The target is a DUF3562 domain-containing protein from Actinomycetes.

Target sequence (residues cited without a prefix): MDRADEMRALTDVRARLQEHFPQLDADVVEAAVRLAHSELTGPVRDFVPVLVEHAARDRLAFAVRDDTGGGGPTPAAATDG

Starting antibody Fv (heavy chain H: and light chain L:, each numbered sequentially): VH: EVQLVESGGGLIQPGGSLRLSCAASGLNFEDYAMHWVRQAPGKGLEWVSVLYTSGDPSYADSVKGRFTISRNNSKNTLYLQMNSLRAEDTAIYYCARFDTIALDSWGQGTLVTVSS VL: DIQMTQSPSSVSASVGDRVTITCRASQGIGRLVAWYQQKPGKAPQLLIYAASTLESGVPPRFSGSGSGTDFTLTITSLQPEDFASYYCQQAGIGPPRTFGGGTKVEIK

Predicted complex (target, then binder):
Amino acid sequence: MDRADEMRALTDVRARLQEHFPQLDADVVEAAVRLAHSELTGPVRDFVPVLVEHAARDRLAFAVRDDTGGGGPTPAAATDG
Amino acid sequence: EVQLVESGGGLIQPGGSLRLSCAASGLNFEDYAMHWVRQAPGKGLEWVSVLYTSGDPSYADSVKGRFTISRNNSKNTLYLQMNSLRAEDTAIYYCARFDTIALDSWGQGTLVTVSS
Amino acid sequence: DIQMTQSPSSVSASVGDRVTITCRASQGIGRLVAWYQQKPGKAPQLLIYAASTLESGVPPRFSGSGSGTDFTLTITSLQPEDFASYYCQQAGIGPPRTFGGGTKVEIK
Repeated sequence: MDRADEMRALTDVRARLQEHFPQLDADVVEAAVRLAHSELTGPVRDFVPVLVEHAARDRLAFAVRDDTGGGGPTPAAATDG
Repeated sequence: EVQLVESGGGLIQPGGSLRLSCAASGLNFEDYAMHWVRQAPGKGLEWVSVLYTSGDPSYADSVKGRFTISRNNSKNTLYLQMNSLRAEDTAIYYCARFDTIALDSWGQGTLVTVSS
Repeated sequence: DIQMTQSPSSVSASVGDRVTITCRASQGIGRLVAWYQQKPGKAPQLLIYAASTLESGVPPRFSGSGSGTDFTLTITSLQPEDFASYYCQQAGIGPPRTFGGGTKVEIK
């Protein structure tokens, strides 16, 4: 996987994450993908999009999580509880 | 090191126009959502506008239709064009970078005074 | 639009005191709250993001907690440099990115 293919795959990752977290503003989703991508350094690039999606999803899921059980809406994927 | 420097503030009459600039070093504006936040003298912070990395803008209702956020990526500069200025627009205007789920870098601000 | 109701509007305190500032969102926002400190005549600075994560260089006497609608900033042993204004912000649920009204922490 070359750099251009990697960047195109990350655009798809961002779009899927945005769809999964429609309540989050686009700059939050972009920041999560950017951070996860920046943490991946090394010559083997074939798994970068999968690893970025996993790490960014975990970060976003934590950001929307309500630990008290009484505060507000759940993430979009779990809308009715 | 990220540095943001605002300029273009000044004294203007109601109904006038002014363009603010925010110059950056240590970051490329095209990689980050950029915000304007203002603070009237002796008052709290008020969110004004965002420019997303896509180039799409959003605005607070109080400025919608009068203010335009934009950037020039080759100059690494963010702008706020302010038209039809009113006395209630008097404030220090800050530019700020959105990263890590917050506005993590702020400029020093530039003062806009709208008075007869 | 999400409103952020911050209290108190001001507090008088002494060096060494514990200070607690609260912020309530008009709807659930998960952990998407930031806290800022602003000293007189200066730009705001980020203290806490994601409700409880301290920004680099922020002293550990600052802490944040909460999720959903109710959030708290705590200073556990107030120092002279902590006399400032503090603002919460909903930091990730669509625009407007609304700030709380602010809390001025003053020396008693």

Nothing here is measured in the lab: the structures are computed, and each effect is judged by how a prediction rates the interface.

## Variant 1: L:G92P

With L:G92P, the modelled interaction gets weaker. L:Gly92, in CDR-L3, hydrogen-bonds through its backbone to the backbone of Asp25, in a target loop. Proline loses that bond and only grazes Leu24, Asp25 and Val28, while L:Leu32 stops resting against Leu24. A plausible reading is that this close approach of the main chains needs the small size or flexibility of glycine. The starting design stays in place.

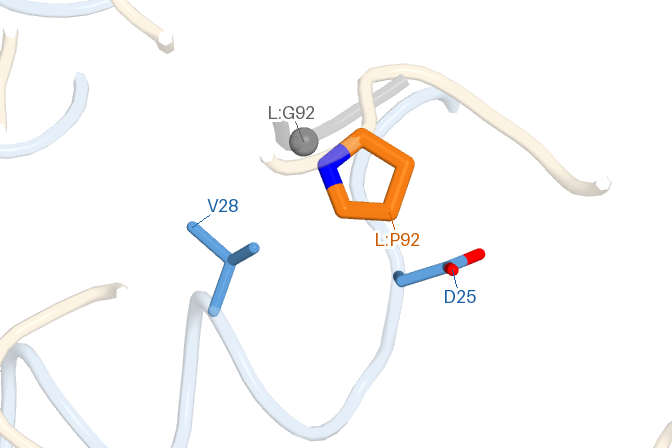
L:G92P beside Asp25 and Val28, with the old residue in gray, the new one in orange and the target's residues in blue. Only one of the repeated predictions is pictured each time, with dashes for its possible hydrogen bonds; the description keeps to bonds found in a majority of the models.

## Variant 2: L:G30Y/L:G94E

L:G30Y/L:G94E leaves the prediction about level with the starting design. In CDR-L1, L:Gly30 only skims Ala63, Val64 and Arg65, whereas tyrosine lays its side chain against Gln23 and Val64. In CDR-L3, L:Gly94 brushes Gln23 and Asp25, and glutamate keeps just a faint contact with Asp25. The added aromatic surface brings no net benefit, though an acid near Asp25 could be masking one. Neither mutation is kept.

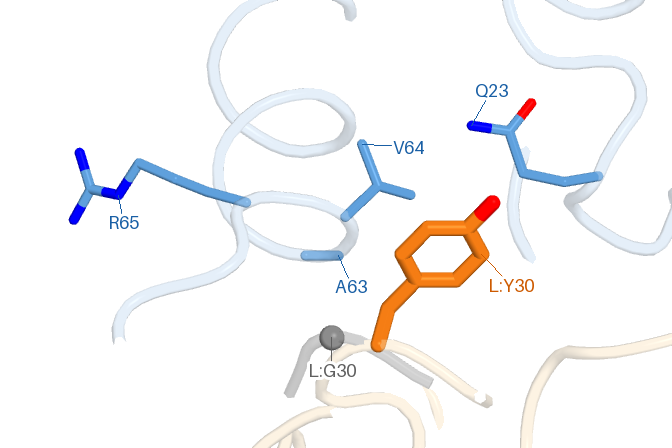
L:G30Y with Gln23, Ala63, Val64 and Arg65.

## Variant 3: L:I29F/L:G94S

The modelled interaction is essentially unchanged by L:I29F/L:G94S. L:Ile29, in CDR-L1, has marginal contact with Ala63, and phenylalanine adds only an equally light touch on Asp66. L:Ser94 skirts Gln23 and Asp25 just as glycine does. L:Leu32 again loses its packing against Leu24, this time with no net cost, so that contact looks dispensable. The starting design remains the best so far.

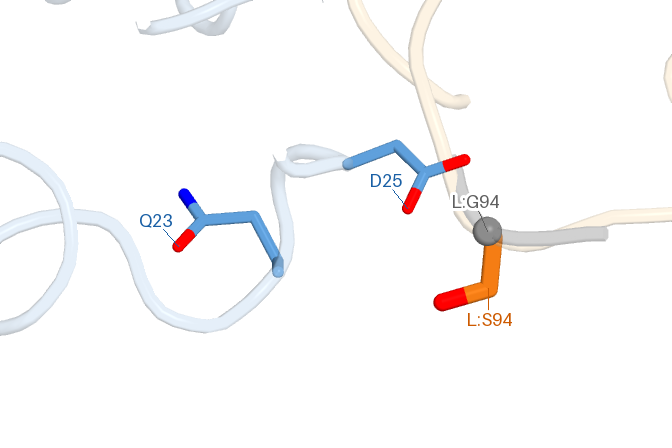
L:G94S near Gln23 and Asp25.

## Variant 4: H:T100V/H:I101T

H:T100V/H:I101T comes out ahead in the prediction. These CDR-H3 neighbours face the target helix bearing Val28 and Ala31. H:Thr100 just reaches Ala31, while valine lightly touches Val28, Ala31 and Arg59. H:Ile101 sits firmly against Val28, but threonine only grazes it, and L:Leu32 loses its hold on Leu24.

Swapping a hydroxyl for a methyl at H:100 may suit the nonpolar Val28 and Ala31. Still, firm contacts are lost rather than gained, so they do not explain the improvement, and neither mutation can take the credit alone. Both enter the best design so far.

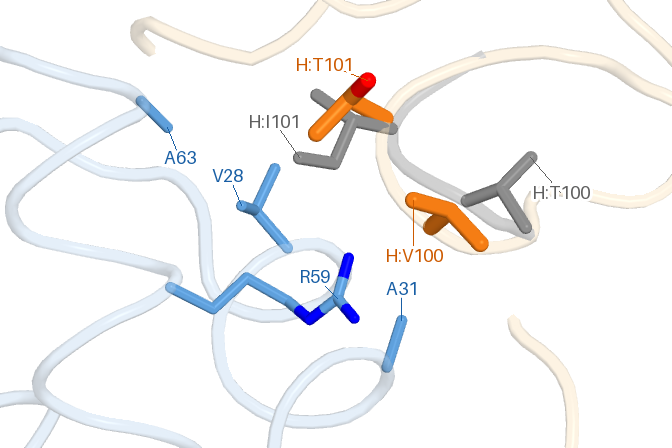
H:T100V/H:I101T with Val28, Ala31, Arg59 and Ala63.

## Variant 5: H:Y32I/L:A91L

H:Y32I/L:A91L makes the modelled interaction much weaker. H:Tyr32, in CDR-H1, lies against Arg34, and so does the isoleucine. At L:91 in CDR-L3, alanine and leucine both have slight contact with Val28. Elsewhere, H:Tyr52 comes away from Ala26.

These modest changes hardly account for so large a drop. An aromatic ring may be a better partner for arginine, or leucine may crowd the base of CDR-L3, but the pair does not separate these possibilities. Both mutations are dropped.

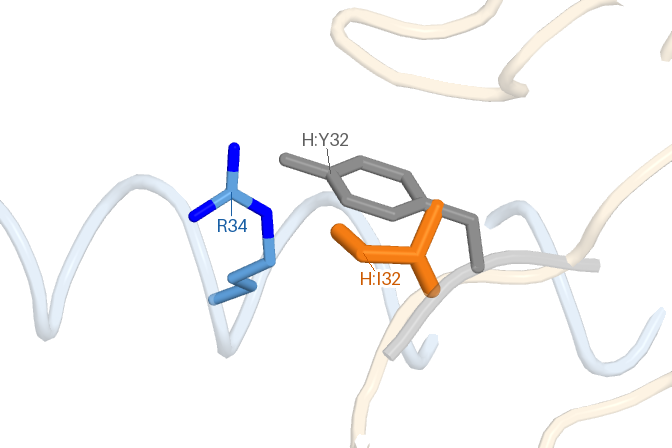
H:Y32I next to Arg34.

## Variant 6: L:P95V

The modelled interaction gets stronger with L:P95V. Proline and valine at this CDR-L3 position both make only glancing contact with Asp25, so no new contact explains the gain. Removing proline's backbone constraint might help the loop settle against the target. The mutation joins H:T100V/H:I101T in the best design so far.

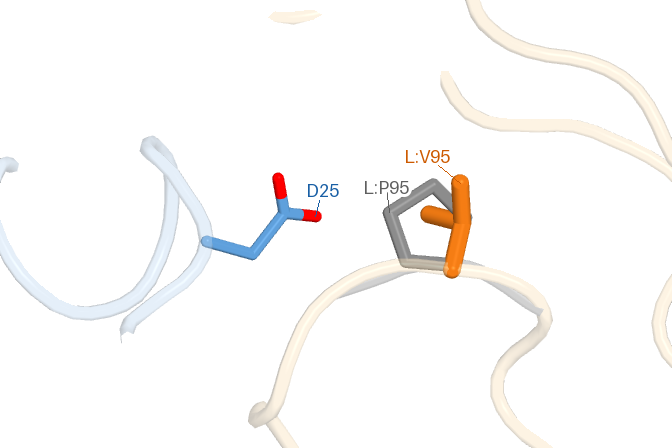
L:P95V beside Asp25.

## Variant 7: L:I93M

L:I93M finishes about even with the best design so far. In that design, L:Ile93 of CDR-L3 only brushes Gln23 and Leu24. The longer, more flexible methionine settles against both and reaches Val64 too. As in variant 2, covering more of Gln23 and Val64 yields no predicted gain, and isoleucine stays.

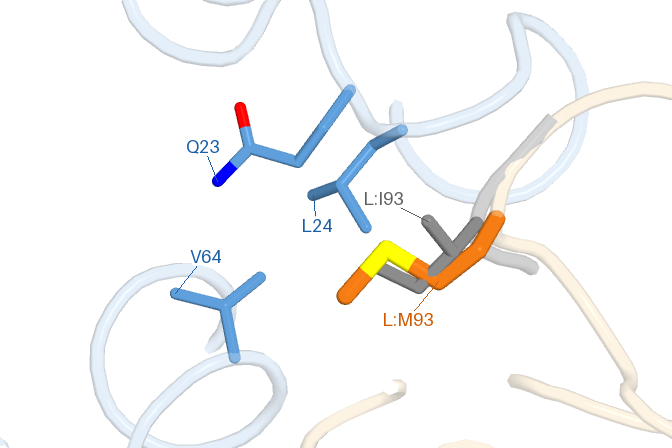
L:I93M with Gln23, Leu24 and Val64.

## Variant 8: H:V50H/L:I93N

H:V50H/L:I93N falls far behind in the prediction. H:Val50, in CDR-H2, has slight contact with Asp27, and histidine extends that to Asp25. L:Asn93 keeps isoleucine's faint touch on Gln23 but no longer reaches Leu24.

Histidine may crowd the polar network in which H:His35, H:Tyr52 and L:Arg97 hold the two aspartates. Alternatively, L:93 may need a nonpolar side chain, which would fit the tolerance for methionine. Either or both could be responsible, and neither mutation is carried forward.

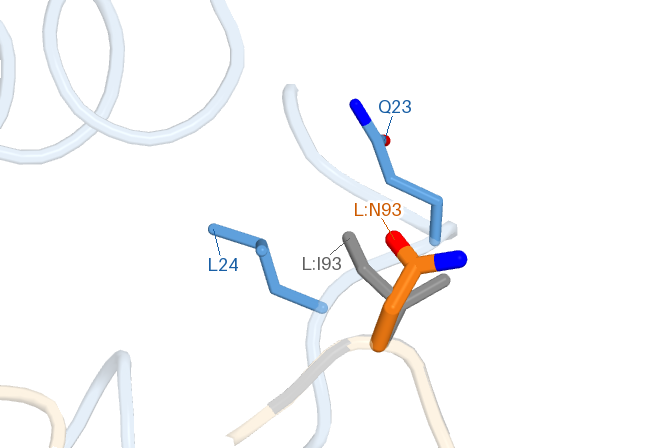
L:I93N near Gln23 and Leu24.

## Variant 9: L:G30N

L:G30N weakens the modelled interaction. Where glycine skims the stretch from Ala63 to Asp66, asparagine presses against Val64 and hydrogen-bonds to its backbone. Its CDR-L1 neighbours rearrange: L:Arg31 gains packing with Ala63, and L:Leu32 trades Ala63 for Leu24.

Since tyrosine is tolerated here in variant 2, bulk alone is an unlikely cause. The new bond may instead hold the loop in a less favorable position, at a cost that outweighs the bond itself. Glycine is retained.

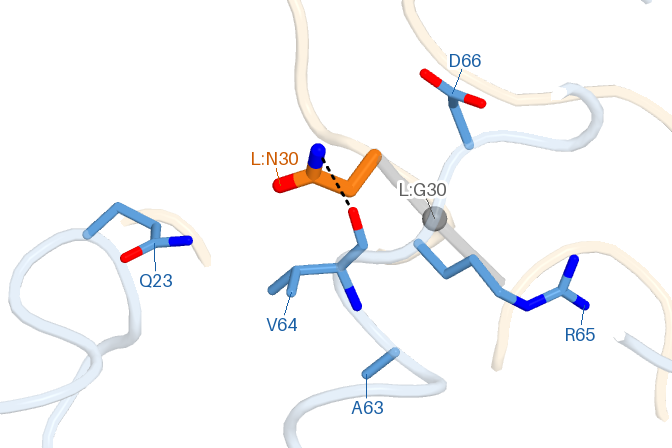
L:G30N with Gln23, Ala63, Val64, Arg65 and Asp66.

## Variant 10: H:V100F/L:G30S

The pair H:V100F/L:G30S comes out behind in the prediction. H:Val100 lightly touches Val28 and Ala31, whereas phenylalanine fits against both, along with Ala32, Leu35 and Arg59. L:Ser30 turns glycine's loose contact into packing and a hydrogen bond to the Val64 backbone, and L:Leu32 again moves from Ala63 to Leu24.

This repeat of the asparagine pattern makes serine a suspect, though it does not clear phenylalanine. The ring's broad hydrophobic contact is, at the least, not enough to put the pair ahead. The best design so far is unchanged.

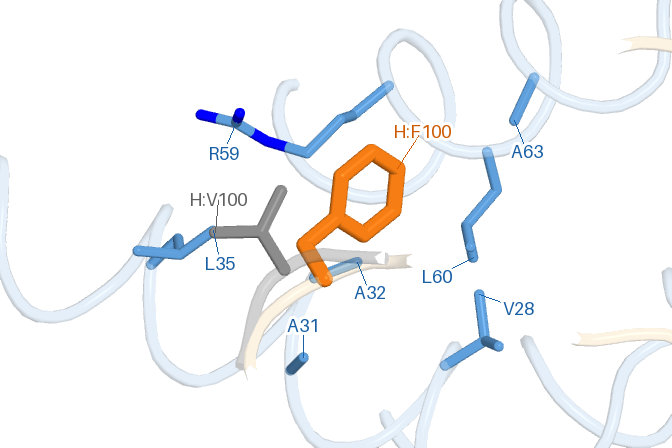
H:V100F with Val28, Ala31, Ala32, Leu35, Arg59, Leu60 and Ala63.

## Variant 11: L:G92L

With L:G92L, the modelled interaction is far weaker. The prediction cannot place this variant reliably on the target, so its contacts are unknown. The glycine it replaces bonds backbone to backbone with Asp25. Leucine and proline both add bulk and restrict the main chain, which suggests that this spot needs the room or the backbone shape that glycine allows. L:Gly92 stays.

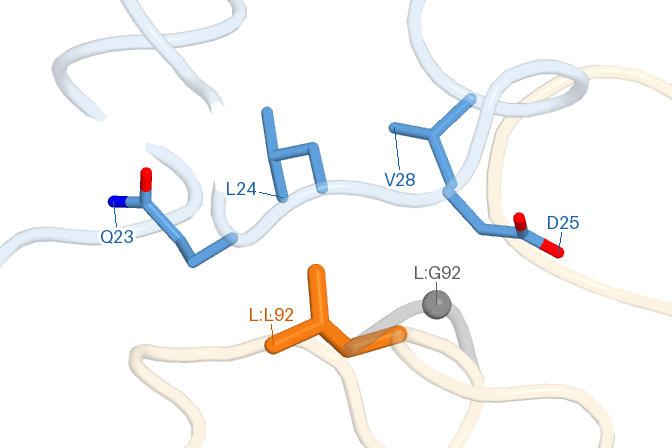
L:G92L laid onto the earlier design's pose, with Gln23, Leu24, Asp25 and Val28.

## Variant 12: H:T53L/H:T101Q

H:T53L/H:T101Q strengthens the modelled interaction. In CDR-H2, H:Thr53 lies against Glu30 and hydrogen-bonds to it. Leucine keeps the packing and bonds through its backbone, so the hydroxyl appears unnecessary. H:Thr101 has no persistent target contact, while the longer glutamine just reaches Arg59 and Ala63. H:Phe98 also gains packing against Ala31, and H:Asp31 loses its backbone hydrogen bond to Arg34.

The heavy chain may be seated better along this helix, but the contribution of each mutation is unresolved. Both are carried into the best design so far.

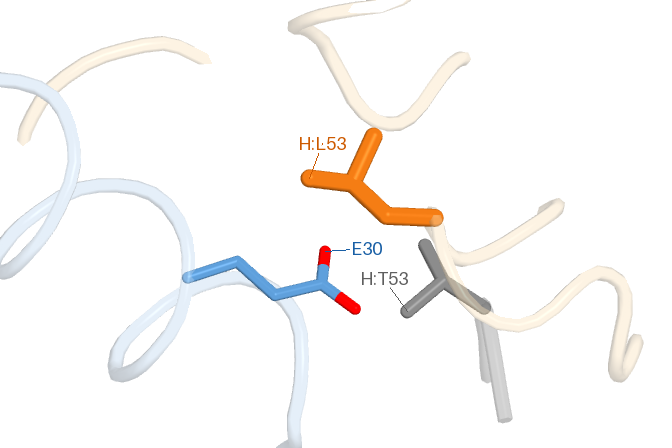
H:T53L against Glu30.

## Variant 13: L:G30L/L:R97K

L:G30L/L:R97K makes little difference to the prediction. L:Lys97, in CDR-L3, preserves arginine's packing against Asp25 and its salt bridges to Asp25 and Asp27, suggesting that positive charge is the main requirement. L:Leu30 rests against Val64, which glycine only skims, without the hydrogen bond seen for asparagine and serine.

L:Arg31 loses its contacts with Phe62 and its backbone bond to Ala63 but gains packing with Asp67, and H:Tyr52 gains packing with Glu30. These shifts may offset one another. Neither mutation is adopted.

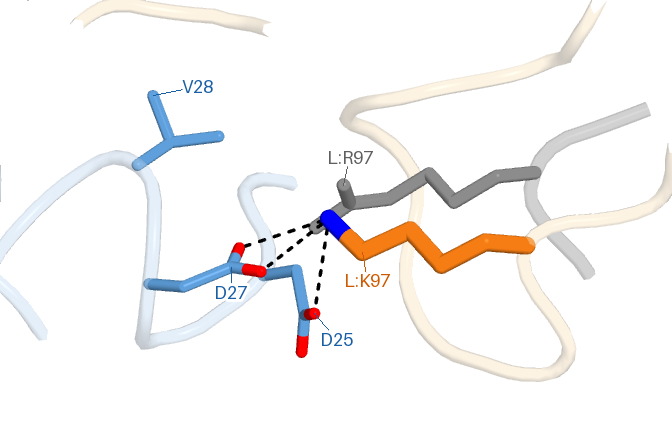
L:R97K with Asp25, Asp27 and Val28.

## Variant 14: L:S56R

The modelled interaction holds steady with L:S56R. Neither serine nor arginine at this CDR-L2 position makes lasting contact with the target, so the added charge apparently finds no stable partner. Serine remains.

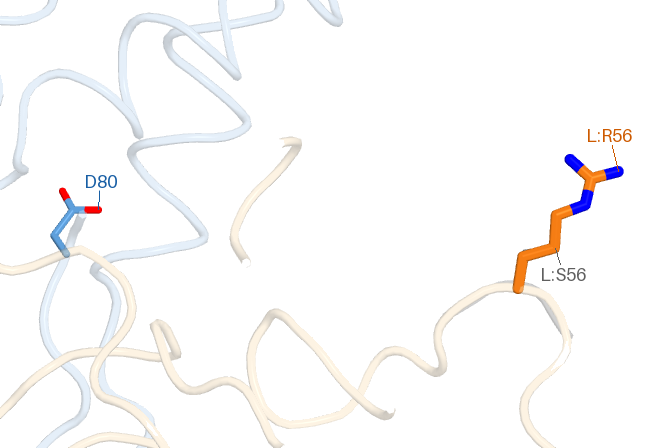
L:S56R shown with the target's Asp80.

## Variant 15: L:S56G/L:V95P

L:S56G/L:V95P ends up roughly tied with the best design so far. L:Gly56, like serine, has no sustained target contact, and the restored L:Pro95 grazes Asp25 as valine does. Undoing the mutation from variant 6 thus has no clear cost here. Valine's advantage may depend on the rest of the sequence, or glycine may compensate indirectly. Neither mutation is kept.

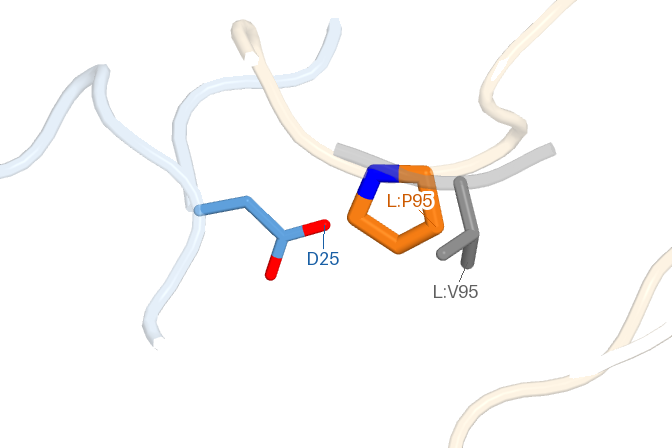
L:V95P beside Asp25.

## The final design

The best design overall is variant 12, which differs from the start by H:T53L/H:T100V/H:I101Q/L:P95V. It comes out far ahead of the starting design in the prediction, and its interface is modelled with confidence.

Final sequence: VH: EVQLVESGGGLIQPGGSLRLSCAASGLNFEDYAMHWVRQAPGKGLEWVSVLYLSGDPSYADSVKGRFTISRNNSKNTLYLQMNSLRAEDTAIYYCARFDVQALDSWGQGTLVTVSS VL: DIQMTQSPSSVSASVGDRVTITCRASQGIGRLVAWYQQKPGKAPQLLIYAASTLESGVPPRFSGSGSGTDFTLTITSLQPEDFASYYCQQAGIGVPRTFGGGTKVEIK

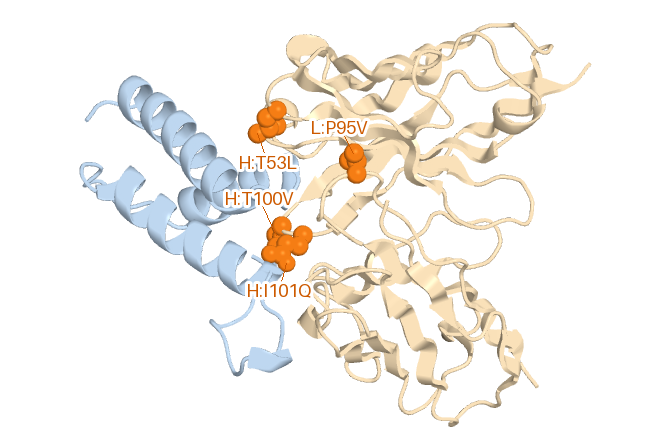
The whole final complex, with the target in pale blue, the binder in pale orange and the side chains that differ from the start as orange spheres.

## What this target wants

The predictions favor a binder built around Asp25 and Asp27. A positive side chain at L:97 bridges both, while H:Tyr52 hydrogen-bonds to Asp25 and H:His35 to Asp27. CDR-L3 follows the target's backbone closely, with L:Gly92 bonded to Asp25 and L:Gly94 to Gln23. Of these glycines, only L:Gly92 proves sensitive to the replacements tried.

Along the adjoining helix, H:Phe98 covers Asp27, Val28 and Ala31, H:Leu53 meets Glu30, and Arg34 is held by the ring of H:Tyr32 and the negative charge of H:Asp99. The favored combination has a small nonpolar residue at H:100 and a polar one at H:101, although their separate effects are untested. At the other end of the site, L:Arg31 bonds to the backbone of Phe62, Ala63 and Arg65 and forms a salt bridge with Asp67, with L:Leu32 against Ala63.

The predictions argue against replacing L:Gly92, against small polar side chains at L:30 that bond to Val64, and against the pairs H:Y32I/L:A91L and H:V50H/L:I93N. Extra nonpolar contact with Gln23 and Val64 is tolerated but unrewarded, as are the mutations at L:56. The predicted gains come from modest changes beside the existing anchors, while the largest additions of contact bring none.